We start with a 93-residue minibinder whose three helices are modelled against a YqcC-like domain-containing protein from Gammaproteobacteria. Everything we say about structure and binding comes from computation, with nothing measured.

The target: MTKRTQLAGLLDDLQTELDQQGLWESMPPAPSAFDSQTPFFADTMAFTQWLQWVFIARFRAILDAQHPLPGQCDVAPMAEEALKEMDQETTQIIALLKQFDDHF

The starting design: SEEKVKDIARRVKEFNKRKEQVVKDFKEGKPNVEEARRLLKEAKKLKREALEPFLAGEGDYAGALYQAALNMIKIVKKIIEAVTGEEISDDDN

Folding the sequences together gives this model.
């Protein structure tokens, strides 16, 4: 399997897990939510919304357009912090993000 | 451009209303496959149109519209496949 194929599979697994936990949304937040100057848009959206509408969206577009991958990706530490108090089971989301980060 | 992104956003909202009706019809046992196919073609067009501004750096909202189009493709594709048994390819271009 290529690195790009493995990353695409991890994005699929992330989407499936978010959906199974009831965290995958059909429509994006309001446009103004994306104008945030705060890391991970923490002031305008939940971390799981940022994962769906910013992180996954970005990597899907990069992979679909065959654009160069970014040189760095380190999202799992933020996921551990942001998700630690959620009622949902977040262990698999964090594990998948660690595997994703490991490709970089 | 900003005008292009606004047009795509408007069409995504209109699409969502039509998609909600197709999902409702499917759940009520009266699937509208013809409308689902029309929606699939529109969603693929929205996907292609949103990709350019997003990759050109016109902001994360363009990326969100790209993701919305992918959501739409997945939902209407599943409905068509469930009703017709066909396997729909992602390589429509």
């Amino acid at each position: 399997m290529t690195k790009r194929t493995q990353l695409a599979g991890l994005l699929d697994d992330l989407q499936t897990e978010l959906d199974q936990q009831g965290l995958w949304e059909s429509m994006p937040p309001a446009p103004s939510a994306f104008d945030s100057q705060t890391p991970f848009f923490a002031d305008t959206m939940a971390f799981t919304q940022w994962l769906q509408w910013v992180f996954i969206a970005r990597f899907r577009a990069i992979l679909d357009a065959q654009h160069p991958l970014p040189g760095q990706c380190d999202v799992a530490p933020m996921a551990e912090e942001a998700l630690k108090e959620m009622d949902q089971e977040t262990t698999q989301i964090i594990a998948l993000l660690k595997q994703f980060d490991d490709h970089f | 451009s900003e005008e292009k992104v606004k047009d795509i956003a408007r069409r995504v909202k209109e699409f969502n209303k039509r998609k909600e009706q197709v999902v409702k019809d499917f759940k009520e046992g009266k699937p509208n496959v013809e409308e689902a196919r029309r929606l699939l073609k529109e969603a693929k067009k929205l996907k292609r149109e949103a990709l350019e501004p997003f990759l050109a750096g016109e902001g994360d909202y363009a990326g969100a519209l790209y993701q919305a189009a992918l959501n739409m493709i997945k939902i209407v594709k599943k409905i068509i496949e469930a009703v017709t048994g066909e396997e729909i390819s992602d390589d429509d271009n």

The binder's first helix touches the target's Met27, and its second lies against Ala57, Arg58, Ala61 and His67. The third runs past the target's Phe34, Trp53, Arg60 and Trp24. We compare each mutant with the incumbent, the best design so far.

## Mutant 1: D7N, K74R

Binder Asp7 has no lasting contact, and Lys74 grazes the target's Gln15. The predicted interaction benefits, so we keep both mutations. Binder Ala64 gains contact with the target's Pro28, but Asn7 stays clear and Arg74 sits near the target's likewise positive Arg60, leaving the gain largely unexplained.

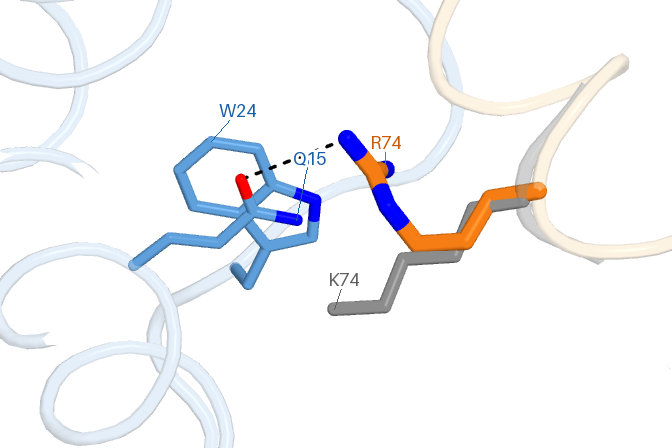
K74R beside target Gln15 and Trp24, with the old side chain gray, the new one orange and target residues blue. Each close-up shows one of several predicted models, with close polar atoms joined by dashes; the text goes by what most predictions agree on, which may be fewer bonds.

## Mutant 2: N16S, F54W

Binder Asn16 touches the target's Met27, while Phe54 covers Ala57, Arg58 and Ala61. Against the target, this mutant is predicted to perform worse than the incumbent. Ser16 retains its contact, but Trp54 trades the target's Ala57 and Arg58 for Ile62 and His67, perhaps because the larger ring fits poorly.

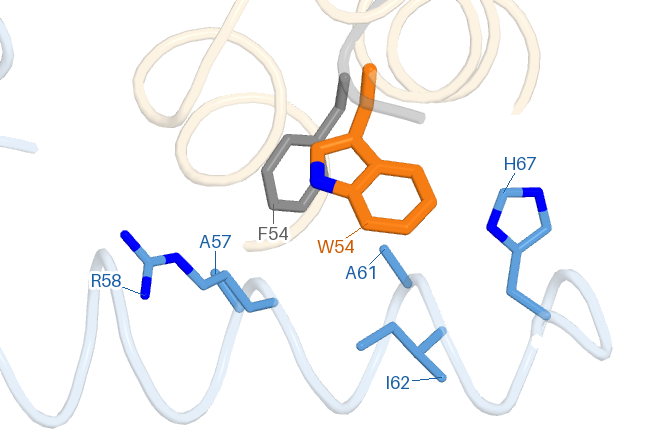
F54W with target Ala57, Arg58, Ala61, Ile62 and His67.

## Mutant 3: N7S, K19H

Binder Asn7 is off the interface, and Lys19 brushes the target's Ser26. Computationally, this binder compares unfavorably with the incumbent. Neither new residue holds a contact, and so small a change offers little explanation.

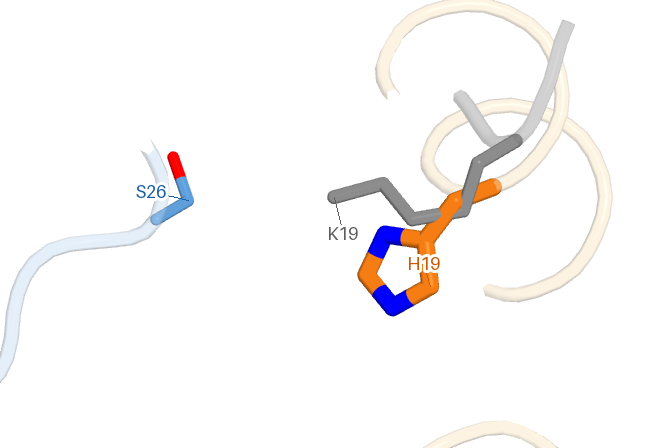
K19H beside target Ser26.

## Mutant 4: N16L, L51K, G63D, R74Y

On the target, binder Asn16 meets Met27, Leu51 meets Ala61, Gly63 skims Trp53 and Ala57, and Arg74 lies near Arg60. The modelled interaction suffers badly. No reliable placement emerges, so we can only suspect the charges introduced at 51 and 63, beside nonpolar surface.

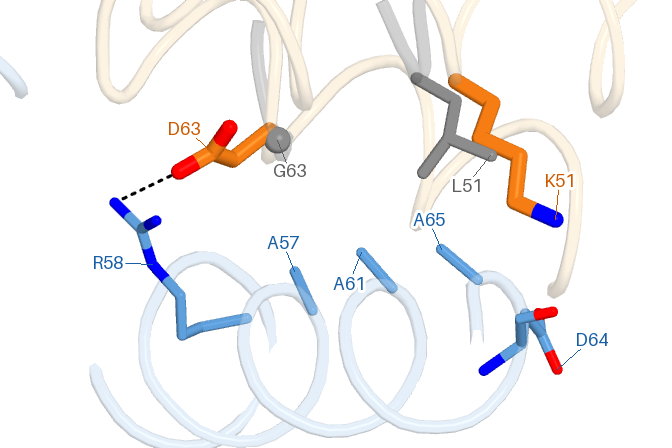
L51K and G63D with target Ala57, Arg58, Ala61 and Asp64.

## Mutant 5: G63F, L70Y

Binder Gly63 lies lightly against the target's Trp53 and Ala57, and Leu70 rests on Arg60. Predicted performance falls far below the incumbent's. Tyr70 keeps its partner, while Phe63 takes up the target's Ala57, Arg58 and Ala61. Binder Phe54 loses the first two, suggesting that the rings compete for one patch.

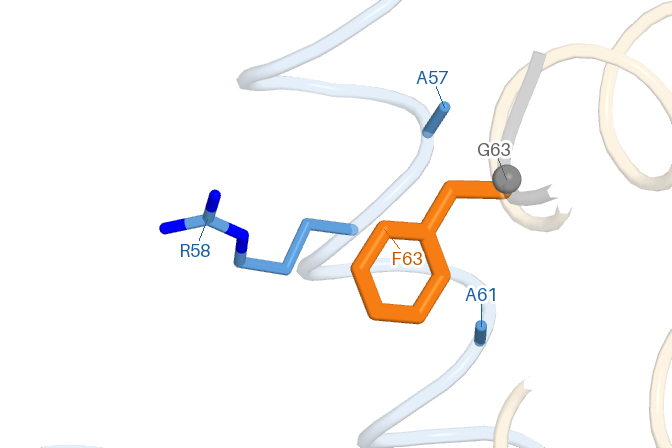
G63F with target Ala57, Arg58 and Ala61.

## Mutant 6: F54D, Y61F

Binder Phe54 covers the target's Ala57, Arg58 and Ala61, and Tyr61 lies against Pro31 and Phe34. Computed binding compares very unfavorably. Phe61 keeps its partners and adds the target's Pro28, but Asp54 loses hold altogether. The likelier culprit is replacing that broad ring with a short, charged group.

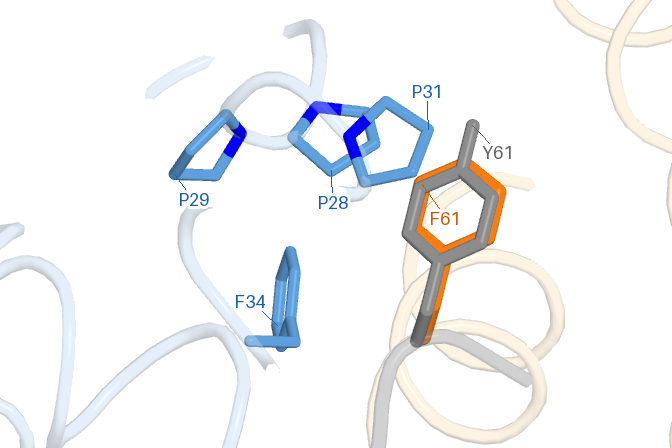
Y61F with target Pro28, Pro29, Pro31 and Phe34.

## Mutant 7: V12L, K13E, N16R, G63K

Binder Val12, Asn16 and, faintly, Lys13 touch the target's Met27, while Gly63 skims Trp53 and Ala57. The predicted interaction suffers greatly. Arg16 holds its contact, but Leu12 and Glu13 only graze Met27. Lys63 reaches the target's Ala57 and Arg58, and binder Phe54 again loses both, so crowding may contribute.

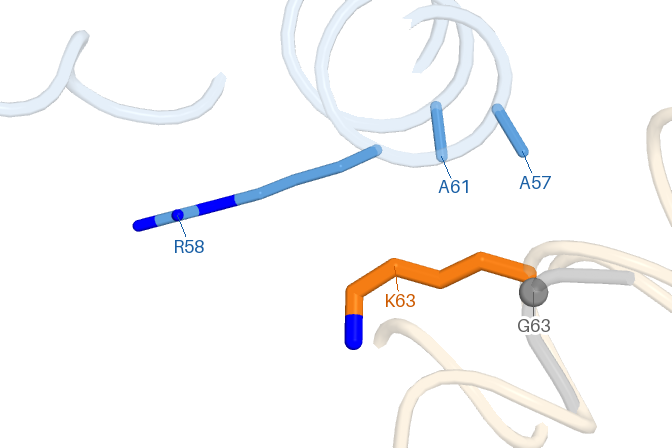
G63K with target Ala57, Arg58 and Ala61.

## Mutant 8: L55Y, Y61W

Binder Leu55 touches the target's Ala61 and His67, and Tyr61 touches Pro31 and Phe34. In the model, this mutant performs worse than the incumbent. Trp61 keeps its partners, and Tyr55 even hydrogen-bonds to the target backbone at Ala61 and Ile62. Yet binder Phe54 and Asp60 each lose contact, so extra bulk may disturb the neighbors.

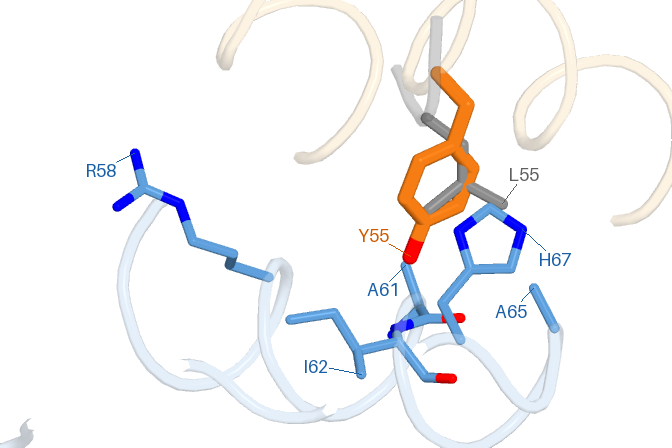
L55Y with target Ala61, Ile62, Ala65 and His67.

## Mutant 9: A43L, Q67L

Binder Ala43 is off the interface. Gln67 touches the target's Trp24 and Trp53 and hydrogen-bonds to the Gln52 backbone. Computationally, this binder compares favorably, and both mutations go forward. Leu43 makes no lasting contact, while Leu67 nestles among the target's Gln52, Trp53, Ile56 and Ala57. Covering this mostly nonpolar patch probably outweighs the lost hydrogen bonding, though neither mutation is tried alone.

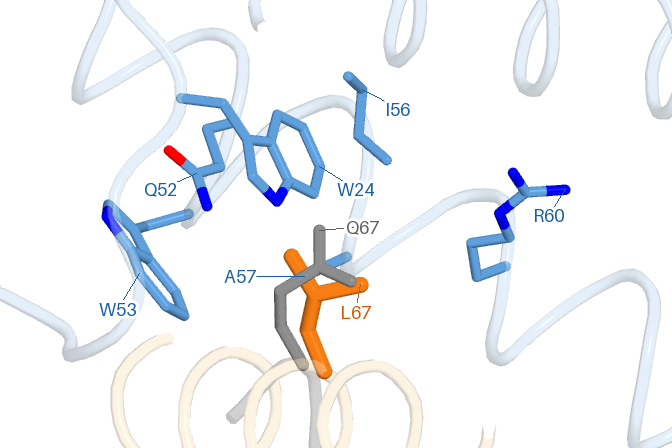
Q67L with target Trp24, Gln52, Trp53, Ile56 and Ala57.

## Mutant 10: A64V, L67M

Binder Ala64 sits against the target's Phe34 and Trp53, and Leu67 fills the patch we just saw. The modelled interaction suffers sharply. Val64 adds the target's Pro28 and Met67 adds Trp24, but binder Val12 and Asp60 lose contacts. Branched valine may wedge a tight spot open, or flexible methionine may fit less well.

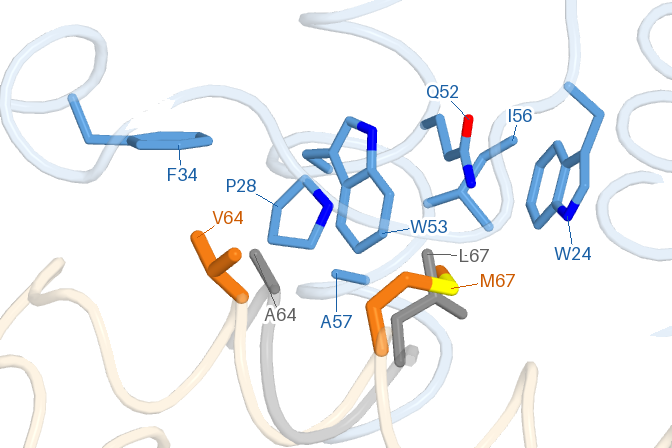
L67M and A64V with target Trp24, Pro28, Phe34, Trp53 and Ile56.

## Mutant 11: E42A, F54Y

Binder Glu42 has no lasting contact, and Phe54 now rests on the target's Arg58 and Ala61. Predicted performance is on par with the incumbent, which we retain. Ala42 stays clear and Tyr54 keeps both partners, presumably because the ring is preserved.

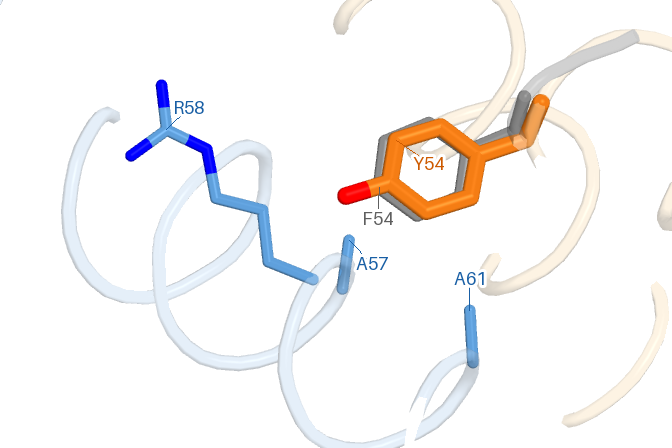
F54Y with target Ala57, Arg58 and Ala61.

## Mutant 12: V12I, A64F

Binder Val12 touches the target's Met27, and Ala64 faces Phe34 and Trp53. Computed binding is far less favorable than the incumbent's. The model cannot settle on a position for the binder, plausibly because a ring will not fit where alanine's methyl sits.

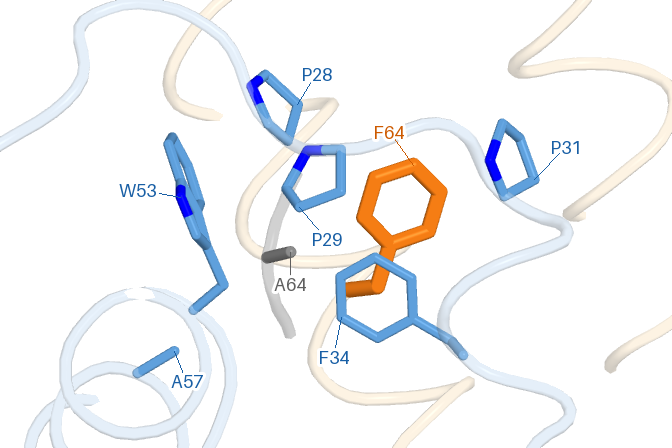
A64F with target Pro28, Pro31, Phe34 and Trp53.

## Mutant 13: L51F, L55Y, Y61D, L70F

On the target, binder Leu51 meets Ala61, Leu55 meets Ala65 and His67, Tyr61 meets Pro31 and Phe34, and Leu70 meets Arg60. The predicted interaction suffers severely. Phe51 and Phe70 reach further, but Tyr55 loses the target's Ala65 and Asp61 loses Pro31. The salt bridge from binder Asp60 to target Arg58 also goes. An acid on a nonpolar patch is one plausible cause.

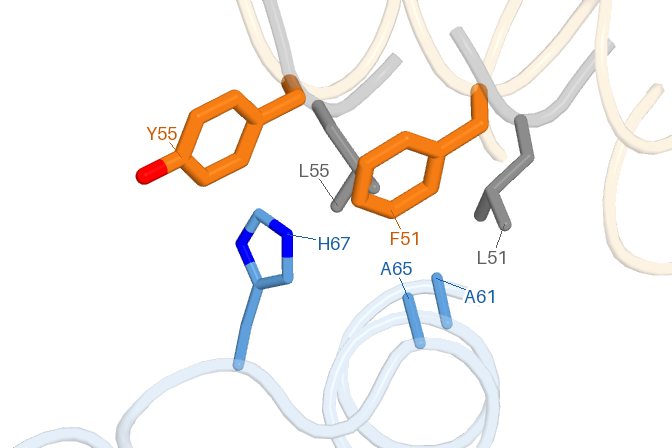
L51F and L55Y with target Ala61, Ala65 and His67.

## Mutant 14: K19L, F54E, A64Y, Y66R

Binder Lys19 grazes the target's Ser26, Phe54 covers Arg58 and Ala61, and Ala64 faces Phe34 and Trp53. Tyr66 lies along the target's Arg60, Ala61 and Asp64, hydrogen-bonding to the last. Modelled performance is far worse than the incumbent's, and no dependable arrangement appears. An acid at 54 and bulk at 64 both echo earlier losses, but we cannot apportion blame.

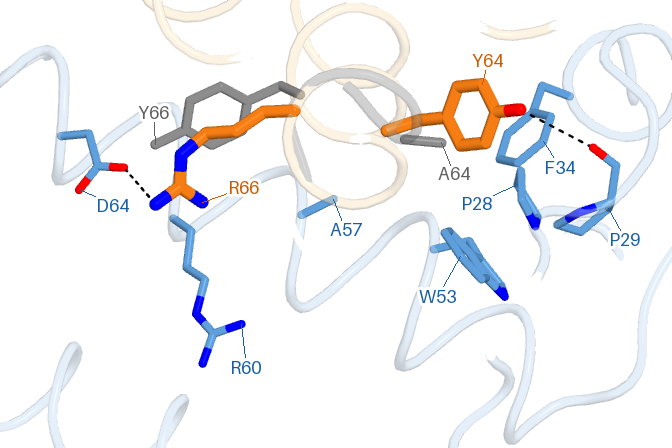
A64Y and Y66R with target Phe34, Trp53, Arg60 and Asp64.

## Mutant 15: K4R, K44W, P53A, E87D

Binder Lys4, Lys44, Pro53 and Glu87 all lack lasting target contact. Computationally, this binder compares favorably and becomes the incumbent. The new residues also stay clear, but binder Tyr66 gains a hydrogen bond to the target's Arg60 backbone and Leu51 reaches the target's Asp64, while Asp60 and Arg74 each lose a contact. The effect looks indirect; perhaps removing proline steadies the second helix.

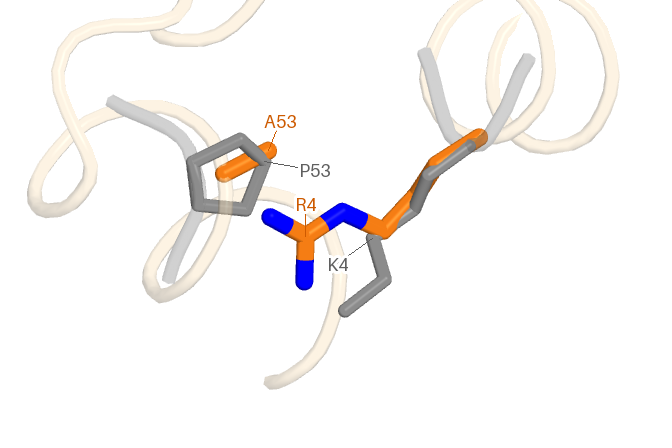
K4R and P53A, with no target residue near enough to draw.

## Mutant 16: Y61V, Y66Q

Binder Tyr61 covers the target's Pro31 and Phe34, while Tyr66 spans Arg60, Ala61 and Asp64, bonding to the first and last. The predicted interaction suffers. Val61 keeps its partners, but Gln66 touches only the target's Ala61. Losing that ring and its hydrogen bonds is the likelier cause.

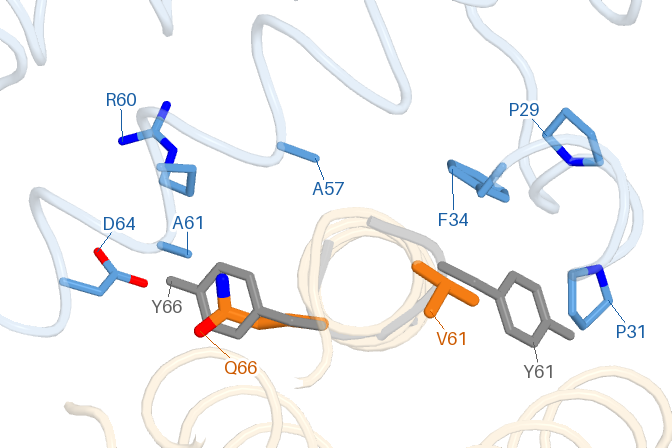
Y66Q and Y61V with target Pro31, Phe34, Arg60, Ala61 and Asp64.

## What this target wants

Our best design is mutant 15, which carries K4R, D7N, A43L, K44W, P53A, Q67L, K74R and E87D. Its interface is modelled with confidence, and it is predicted to bind far better than the start.

The final design: SEERVKNIARRVKEFNKRKEQVVKDFKEGKPNVEEARRLLKELWKLKREALEAFLAGEGDYAGALYLAALNMIRIVKKIIEAVTGEDISDDDN

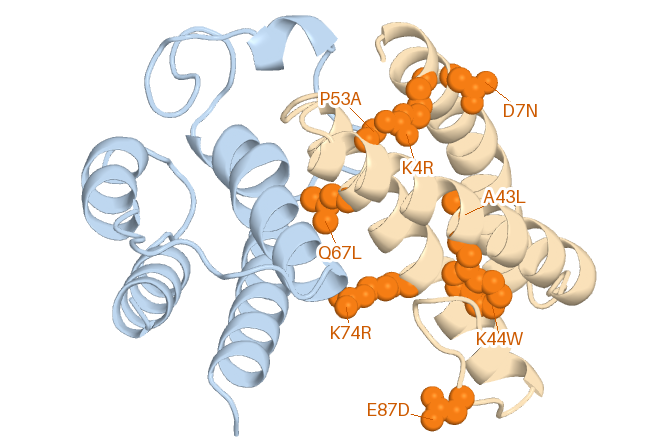
The final complex, with the target pale blue, the binder pale orange and side chains changed from the start as orange spheres.

The predictions favor a close-fitting, mostly nonpolar third helix. They favor leucine at binder position 67 against the target's Trp53 and Ile56, tyrosine at 61 over Pro31 and Phe34, and tyrosine at 66 bonding to Arg60 and Asp64. Binder position 54 suits phenylalanine or tyrosine, supported by leucines at 51, 55 and 70, while Val12 and Asn16 cover the target's Met27. Salt bridges join binder Lys47, Asp60 and Arg74 to the target's Asp64, Arg58 and Asp12, respectively.

Since mutations always come in groups, our warnings are inferences. The predictions favor keeping binder Gly63 and Ala64 small, as every mutant enlarging either fares far worse, and avoiding acids at 54 and 61. Larger rings can add contacts while displacing their neighbors, so the models favor a snug fit over a longer reach.